User: The target is the bacterial ribonuclease VapC: MIVVDTNILAHTWLPSEEKPRILELLQIDHEWVAPILWRSEMRSVLAKFLRKGLLTEAQANEIASTAEDHMTGREFQVPTRMVLSLLSSSRLSSYDCEFVALARMQDVPLVTFERRIPKEFPDQAWHIDDFLKRGRRA
The starting binder is a nanobody, numbered sequentially along its chain: QVQLQESGGGLVQPGGSLRLSCAASGSTSGIYEMGWYRQVPGKERELVATIFSVGVKEFADSARGRFTISRGNAKNTVYLQMNNLKPEDTAVYYCWSLIPGPILSETWGQGTQVTVSS

Predicted structure:
Amino acid sequence: MIVVDTNILAHTWLPSEEKPRILELLQIDHEWVAPILWRSEMRSVLAKFLRKGLLTEAQANEIASTAEDHMTGREFQVPTRMVLSLLSSSRLSSYDCEFVALARMQDVPLVTFERRIPKEFPDQAWHIDDFLKRGRRA
Amino acid sequence: QVQLQESGGGLVQPGGSLRLSCAASGSTSGIYEMGWYRQVPGKERELVATIFSVGVKEFADSARGRFTISRGNAKNTVYLQMNNLKPEDTAVYYCWSLIPGPILSETWGQGTQVTVSS
């Protein structure tokens, strides 16, 4: 079980050159969890695609519904007190701290495309490339 | 439980064209994304083109403008039309599919060789 950030989910369900790395991640660990915040962040990603004319509203709705169905039962709320504690000890956004908080609550790795998060929380978070390298050696 | 069968590979001269076909069989109703990756020996597989169940298409930069991807009428077959082929397009071309579920799963075909040589 791993916590994934919204960019991992976006690269899974939307057109992306990162798909081979996503598929390799799934082979290592297919049990993905995330803070419920991921839905709001995914809507922001979809808004960019809509405004660029890359998706119709119907296409965006179907993509969102499919991604949400996949994550059903693996979405969590995080306590505000944990988020604020992580904020106080780091330079991350409150949104990034929600993912770190969930990873701590579940005692599992956070996997992310962001280098800033593993830099701030190296005991909890991995950049996806570093996580994939470790899985290959296992 | 999905099986993928490629066809249409072969030898072609530079500037020529090939059409690859991939037929899916088995439990195909849930295919979310389907398409083509390629591999040169000693290198990792790379995207060529995919088509989503909603009809959105994705192309690698090397394929954009030269290749087209389409679905057959029954939506269980995907075609890759490759035009203006170059020696660097020489690779094994693999059909690939993605099915959503409790476990997100992928399936690969056996691959078909495309060789672009004068």

Advisor: All structures and binding effects here are computed predictions, not experimental measurements.

User: In the first round, does the binder bind better with tyrosine 32 to tryptophan, glycine 55 to alanine and valine 56 to isoleucine?

Advisor: No, it is predicted to bind worse. In CDR1, Trp32 keeps tyrosine's contacts with target Trp13 and Thr66, adding Glu62 and Ile63. In CDR2, Ala55 meets target Leu54, while Ile56 keeps Leu55 and trades Gln59 for Pro15, Phe49 and Leu54. The broader contact doesn't explain the loss, and the starting design remains the reference.

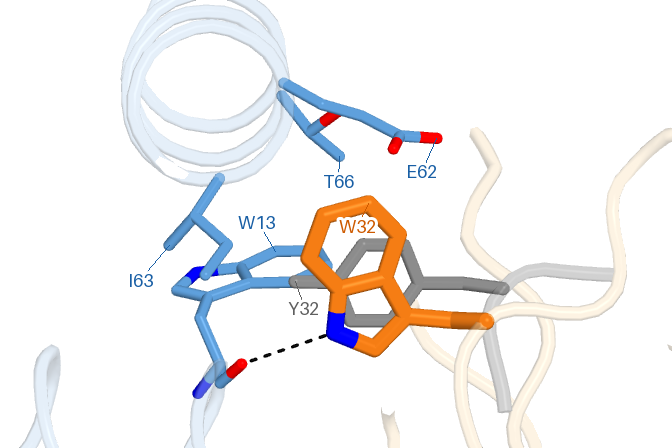
Tyrosine 32 to tryptophan near target Trp13, Glu62, Ile63 and Thr66, with the old side chain gray, the new orange and the target blue. The close-ups each come from a single predicted structure, whose polar contacts are dashed; the description keeps to bonds found in a majority of the models.

User: Is methionine 34 to valine neutral for binding?

Advisor: Yes, it is predicted to be neutral. Neither side chain at this CDR1 position steadily touches the target, though binder Pro102 gains a backbone hydrogen bond to target Arg74. The reference stays.

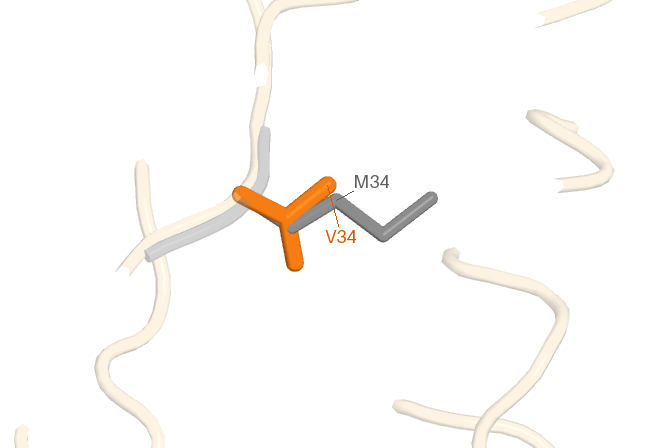
Methionine 34 to valine, with no target residue close enough to draw.

User: Are phenylalanine 52 to leucine, lysine 57 to threonine and glutamate 106 to aspartate expected to increase affinity?

Advisor: Yes, an increase is expected, and this becomes the reference. In CDR2, Leu52 keeps target Pro15 and exchanges Leu14 for Ile63, while Thr57 only grazes Pro15. In CDR3, the shorter Asp106 keeps target Leu23 but loses a hydrogen bond to Gln27. Leucine may fit its hydrophobic surroundings better, but no edit can be credited alone.

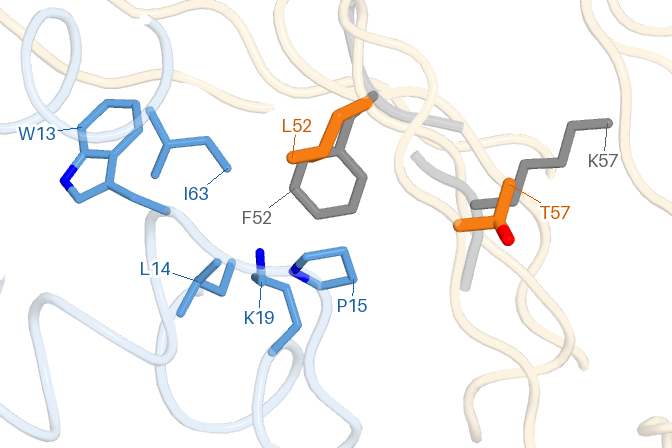
Phenylalanine 52 to leucine and lysine 57 to threonine near target Leu14, Pro15 and Ile63.

User: Do leucine 98 to phenylalanine and aspartate 106 to glutamate bring stronger binding than the reference?

Advisor: No, predicted binding roughly matches the reference, which stays. CDR3's Phe98 rests against target Leu23, which leucine only brushed, and Glu106 restores the hydrogen bond to Gln27. That bond seems to be worth little, perhaps because water competes for it.

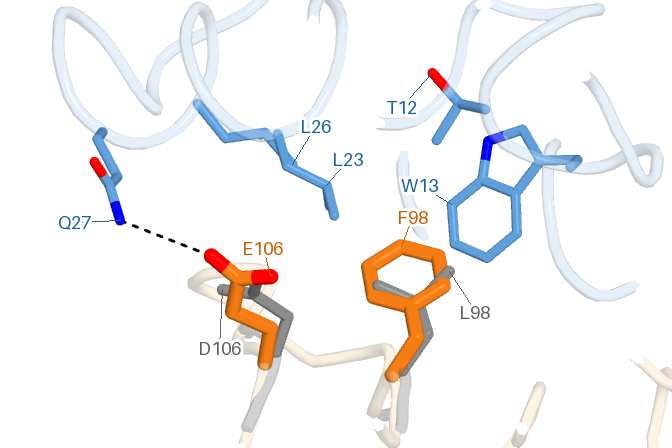
Leucine 98 to phenylalanine and aspartate 106 to glutamate near target Leu23 and Gln27.

User: Are threonine 50 to phenylalanine and leucine 104 to tryptophan a gain or a loss?

Advisor: A predicted loss, so both are dropped. CDR2's Phe50 lies against target Pro15 and Ser16, where threonine hardly reached. CDR3's Trp104 keeps target Trp13 and Leu26, adding Thr12 and a hydrogen bond to His70. Binder Pro100 leaves target Thr66, so the added bulk may displace the loop.

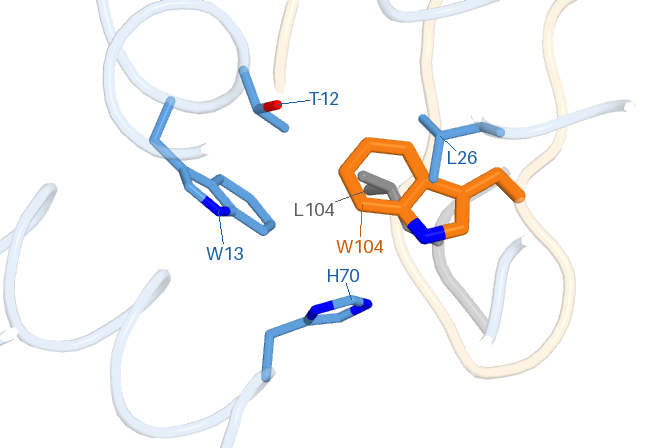
Leucine 104 to tryptophan near target Thr12, Trp13, Leu26 and His70.

User: Does it bind better with methionine 34 to valine and glutamate 58 to histidine?

Advisor: Yes, better in the predictions, and both enter the reference. Val34 still makes no steady contact and was neutral alone, which points to CDR2's His58. It keeps target Pro15 and adds a hydrogen bond to Glu17. Removing a negative charge near that glutamate plausibly helps.

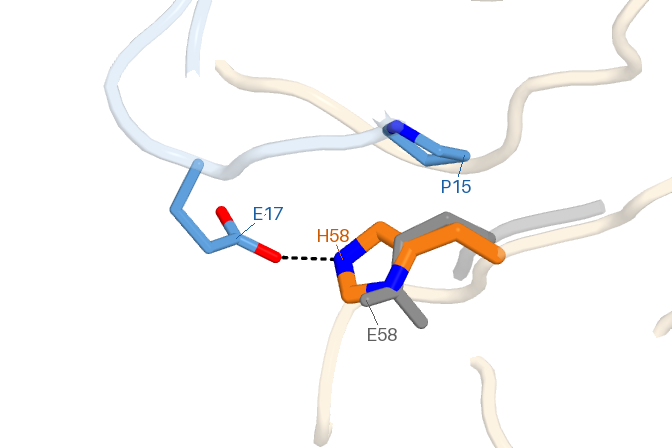
Glutamate 58 to histidine near target Pro15 and Glu17.

User: Are tyrosine 32 to serine and valine 54 to phenylalanine neutral together?

Advisor: No, they are predicted to be very detrimental and are discarded. The binder cannot be reliably placed on the target, so the new contacts are unknown. Serine may be too small to cover target Trp13 and Thr66, or phenylalanine too large for valine's CDR2 site against target Gln59, Glu62 and Ile63.

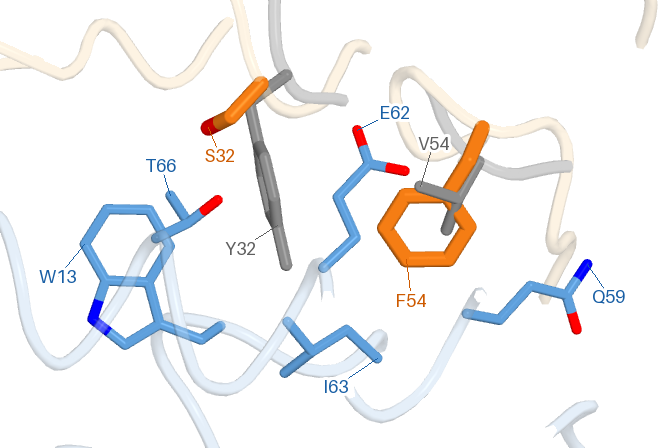
Tyrosine 32 to serine and valine 54 to phenylalanine with target Trp13, Gln59, Glu62, Ile63 and Thr66.

User: Is glutamate 33 to aspartate expected to increase affinity?

Advisor: No, a large decrease is expected, and the reference stays. CDR1's Glu33 forms a salt bridge with target Lys19, whereas the aspartate variant has no trustworthy bound arrangement. The charge is unchanged, so glutamate's extra reach probably matters.

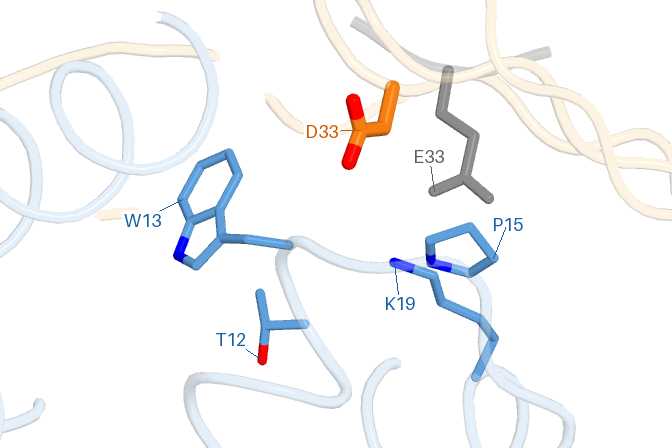
Glutamate 33 to aspartate with target Trp13, Pro15 and Lys19.

User: Does proline 100 to valine bring stronger binding?

Advisor: Yes, stronger binding is predicted, making this the reference. CDR3's Val100 keeps target Trp13 but gives up Thr66, so the contacts don't explain the gain. Removing proline's backbone constraint may let the loop settle more comfortably.

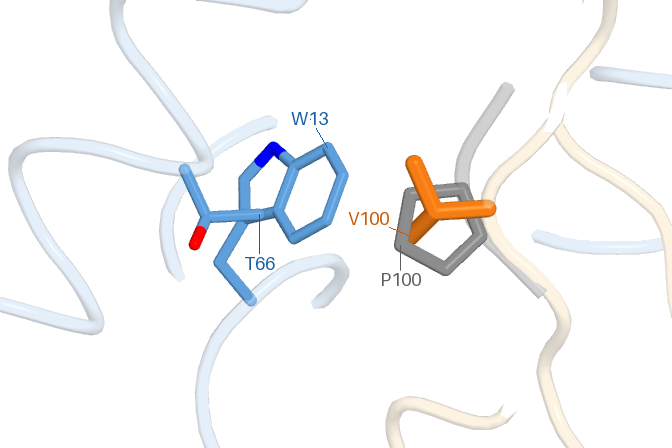
Proline 100 to valine near target Trp13 and Thr66.

User: Gain or loss for threonine 50 to isoleucine, valine 54 to alanine and valine 100 to tyrosine?

Advisor: A large predicted loss, and none is kept. Ile50 presses closer to target Pro15. Tyr100 keeps target Trp13, reaches Thr66, and hydrogen bonds to Asp69 and the His70 backbone. However, Ala54 loses target Ile63, and framework Tyr37 leaves target Pro20. The new polar bonds may not repay that lost hydrophobic packing.

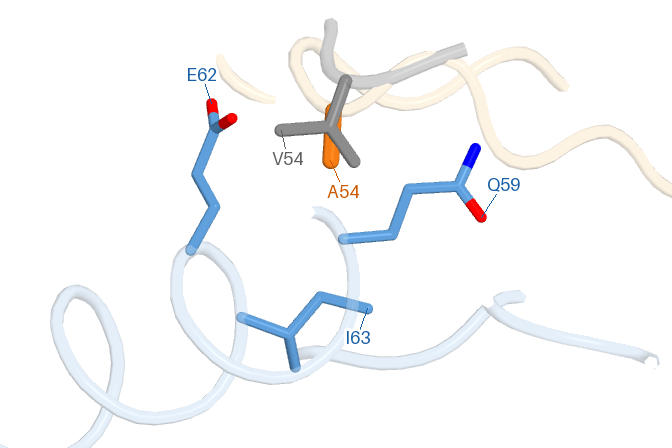
Valine 54 to alanine near target Gln59, Glu62 and Ile63.

User: Does it bind better with valine 56 to isoleucine and leucine 104 to phenylalanine?

Advisor: No, far worse by prediction, so the reference stands. Ile56 touches target Leu55 and Gln59 just as valine does, and Phe104 adds target Thr12 and His70 to leucine's contacts. Crowding is possible at either site: both Ile56 and an aromatic at 104 appeared in earlier losses, though never alone.

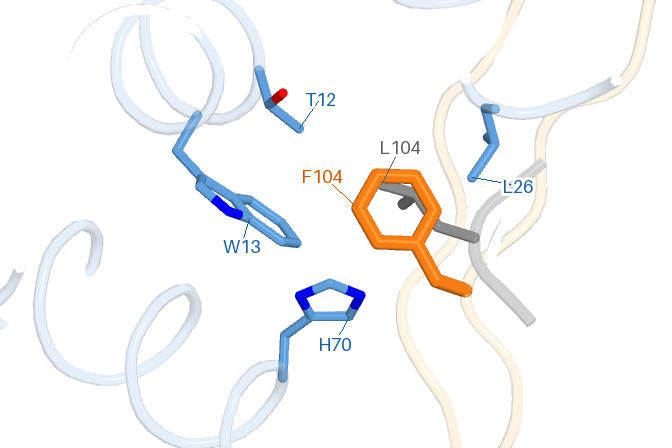
Leucine 104 to phenylalanine near target Thr12, Trp13, Leu26 and His70.

User: Are tyrosine 32 to tryptophan and histidine 58 to phenylalanine neutral?

Advisor: Yes, computed binding is about the same, and the reference stays. Trp32 again extends to target Glu62 and Ile63, while Phe58 lies against target Pro15 and Glu17. Unless the effects cancel, both positions accept another ring. Phenylalanine cannot make histidine's hydrogen bond, suggesting that losing the acid at 58 was what counted.

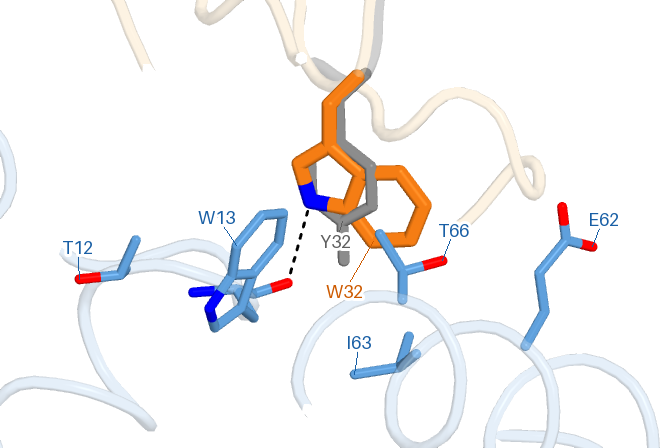
Tyrosine 32 to tryptophan near target Trp13, Glu62, Ile63 and Thr66.

User: Are tyrosine 32 to serine, valine 54 to proline and leucine 98 to methionine expected to increase affinity?

Advisor: No, a large decrease is expected, and all are dropped. Ser32 loses steady contact with the target. Pro54 keeps the backbone hydrogen bond to target Gln59 but loses valine's packing. Met98 reaches target Trp13, apparently too little to make up for two weakened anchors.

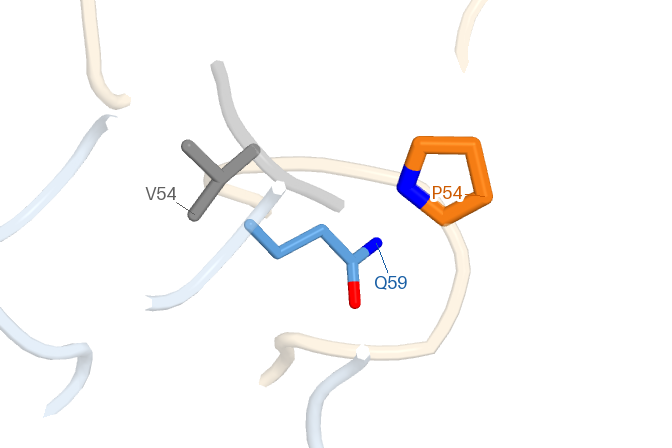
Valine 54 to proline near target Gln59, with the old binder laid onto the new pose.

User: Does valine 56 to glutamate bring stronger binding?

Advisor: No, predicted binding weakens sharply, so valine stays. Glu56 leaves target Gln59 and lies against Leu54 and Leu55. Those leucines offer a charge no partner, so shedding water there is probably costly.

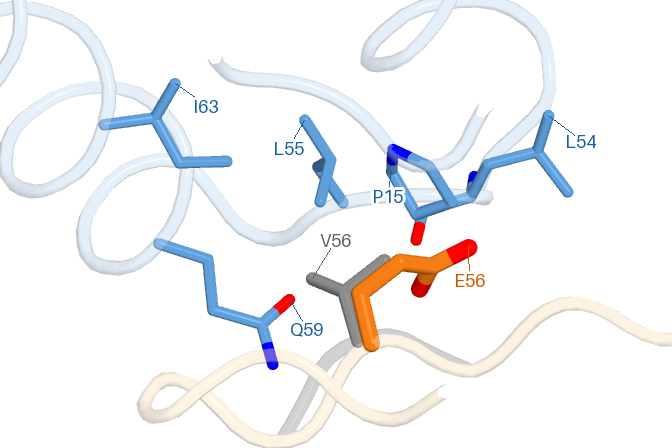
Valine 56 to glutamate near target Leu54, Leu55 and Gln59.

User: Is leucine 52 to valine a gain or a loss?

Advisor: A predicted loss, so leucine stays. Val52 holds target Pro15 but no longer reaches Ile63. It seems too short to bridge those hydrophobic residues.

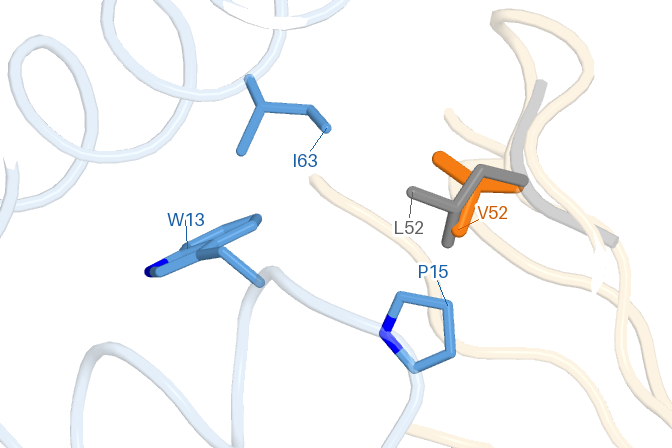
Leucine 52 to valine near target Pro15 and Ile63.

User: Does it bind better with isoleucine 103 to leucine?

Advisor: No, about the same in the predictions, and the reference is unchanged. Both side chains rest on target His30, so this CDR3 contact appears indifferent to where the chain branches.

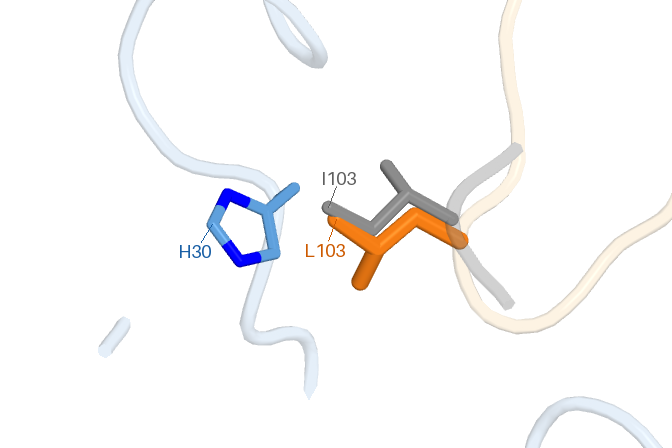
Isoleucine 103 to leucine near target His30.

User: Are tyrosine 32 to tryptophan, valine 54 to isoleucine and leucine 104 to glutamate neutral?

Advisor: No, they are predicted to be highly detrimental, and none is kept. Trp32 spreads as before, and Ile54 retains valine's contacts. Glu104 hydrogen bonds to target His70 but loses Leu26. A charge beside target Trp13, replacing hydrophobic packing, is a likely cause, though it isn't isolated.

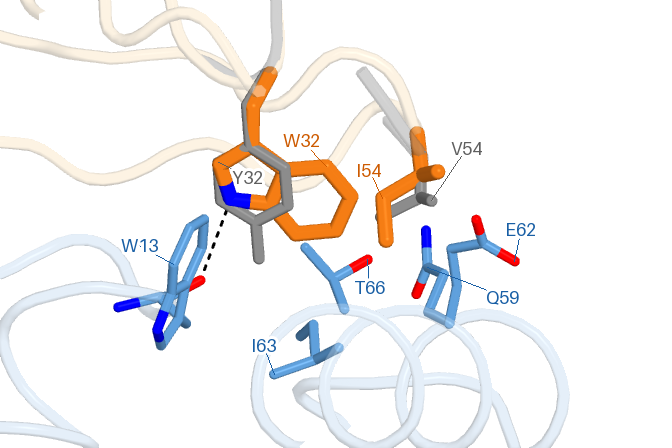
Tyrosine 32 to tryptophan and valine 54 to isoleucine near target Trp13, Gln59, Glu62, Ile63 and Thr66.

User: Is leucine 52 to tyrosine expected to increase affinity?

Advisor: No, a decrease is expected, so leucine stays. Tyr52 keeps target Pro15 and meets Leu14, hydrogen bonding to its backbone, but loses Ile63. Elsewhere, hydrogen bonds appear while packing on target Pro20 and Leu23 is reduced. Like valine and the original phenylalanine, tyrosine misses Ile63, which may explain leucine's advantage.

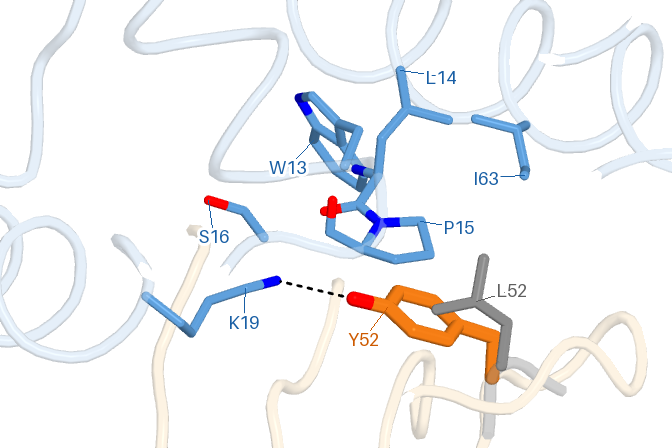
Leucine 52 to tyrosine near target Leu14, Pro15 and Ile63.

User: Which design is best overall, and what does this target want?

Advisor: The best carries Val34, Leu52, Thr57, His58, Val100 and Asp106. It is predicted to bind far better than the start, with a confidently modelled interface: QVQLQESGGGLVQPGGSLRLSCAASGSTSGIYEVGWYRQVPGKERELVATILSVGVTHFADSARGRFTISRGNAKNTVYLQMNNLKPEDTAVYYCWSLIVGPILSDTWGQGTQVTVSS

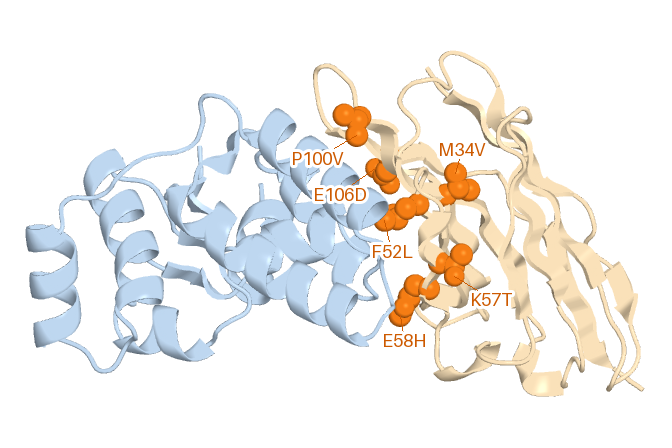
The final complex, target pale blue and binder pale orange, with side chains that differ from the start as orange spheres.

The predictions favor an aromatic at binder position 32 and aliphatic Val100 and Leu104 around target Trp13, plus a full-length Glu33 for target Lys19. In CDR2, they favor Leu52 bridging target Pro15 and Ile63, compact valines at 54 and 56 against the surface from target Leu55 to Ile63, and an uncharged ring at 58 near target Glu17. Binder Tyr37, Leu47 and Trp96, never edited, also cover target Pro20, Glu17 and Lys19 with Leu23, respectively. Positions 34, 103 and 106 appear to tolerate conservative edits.

The predictions disfavor shortening 33, valine or tyrosine at 52, and an acid at 56. From combined edits only, they also argue against serine at 32, replacing Val54, and aromatics or an acid at 104. Overall, they favor well-fitted hydrophobic side chains and the salt bridge over added bulk or extra hydrogen bonds.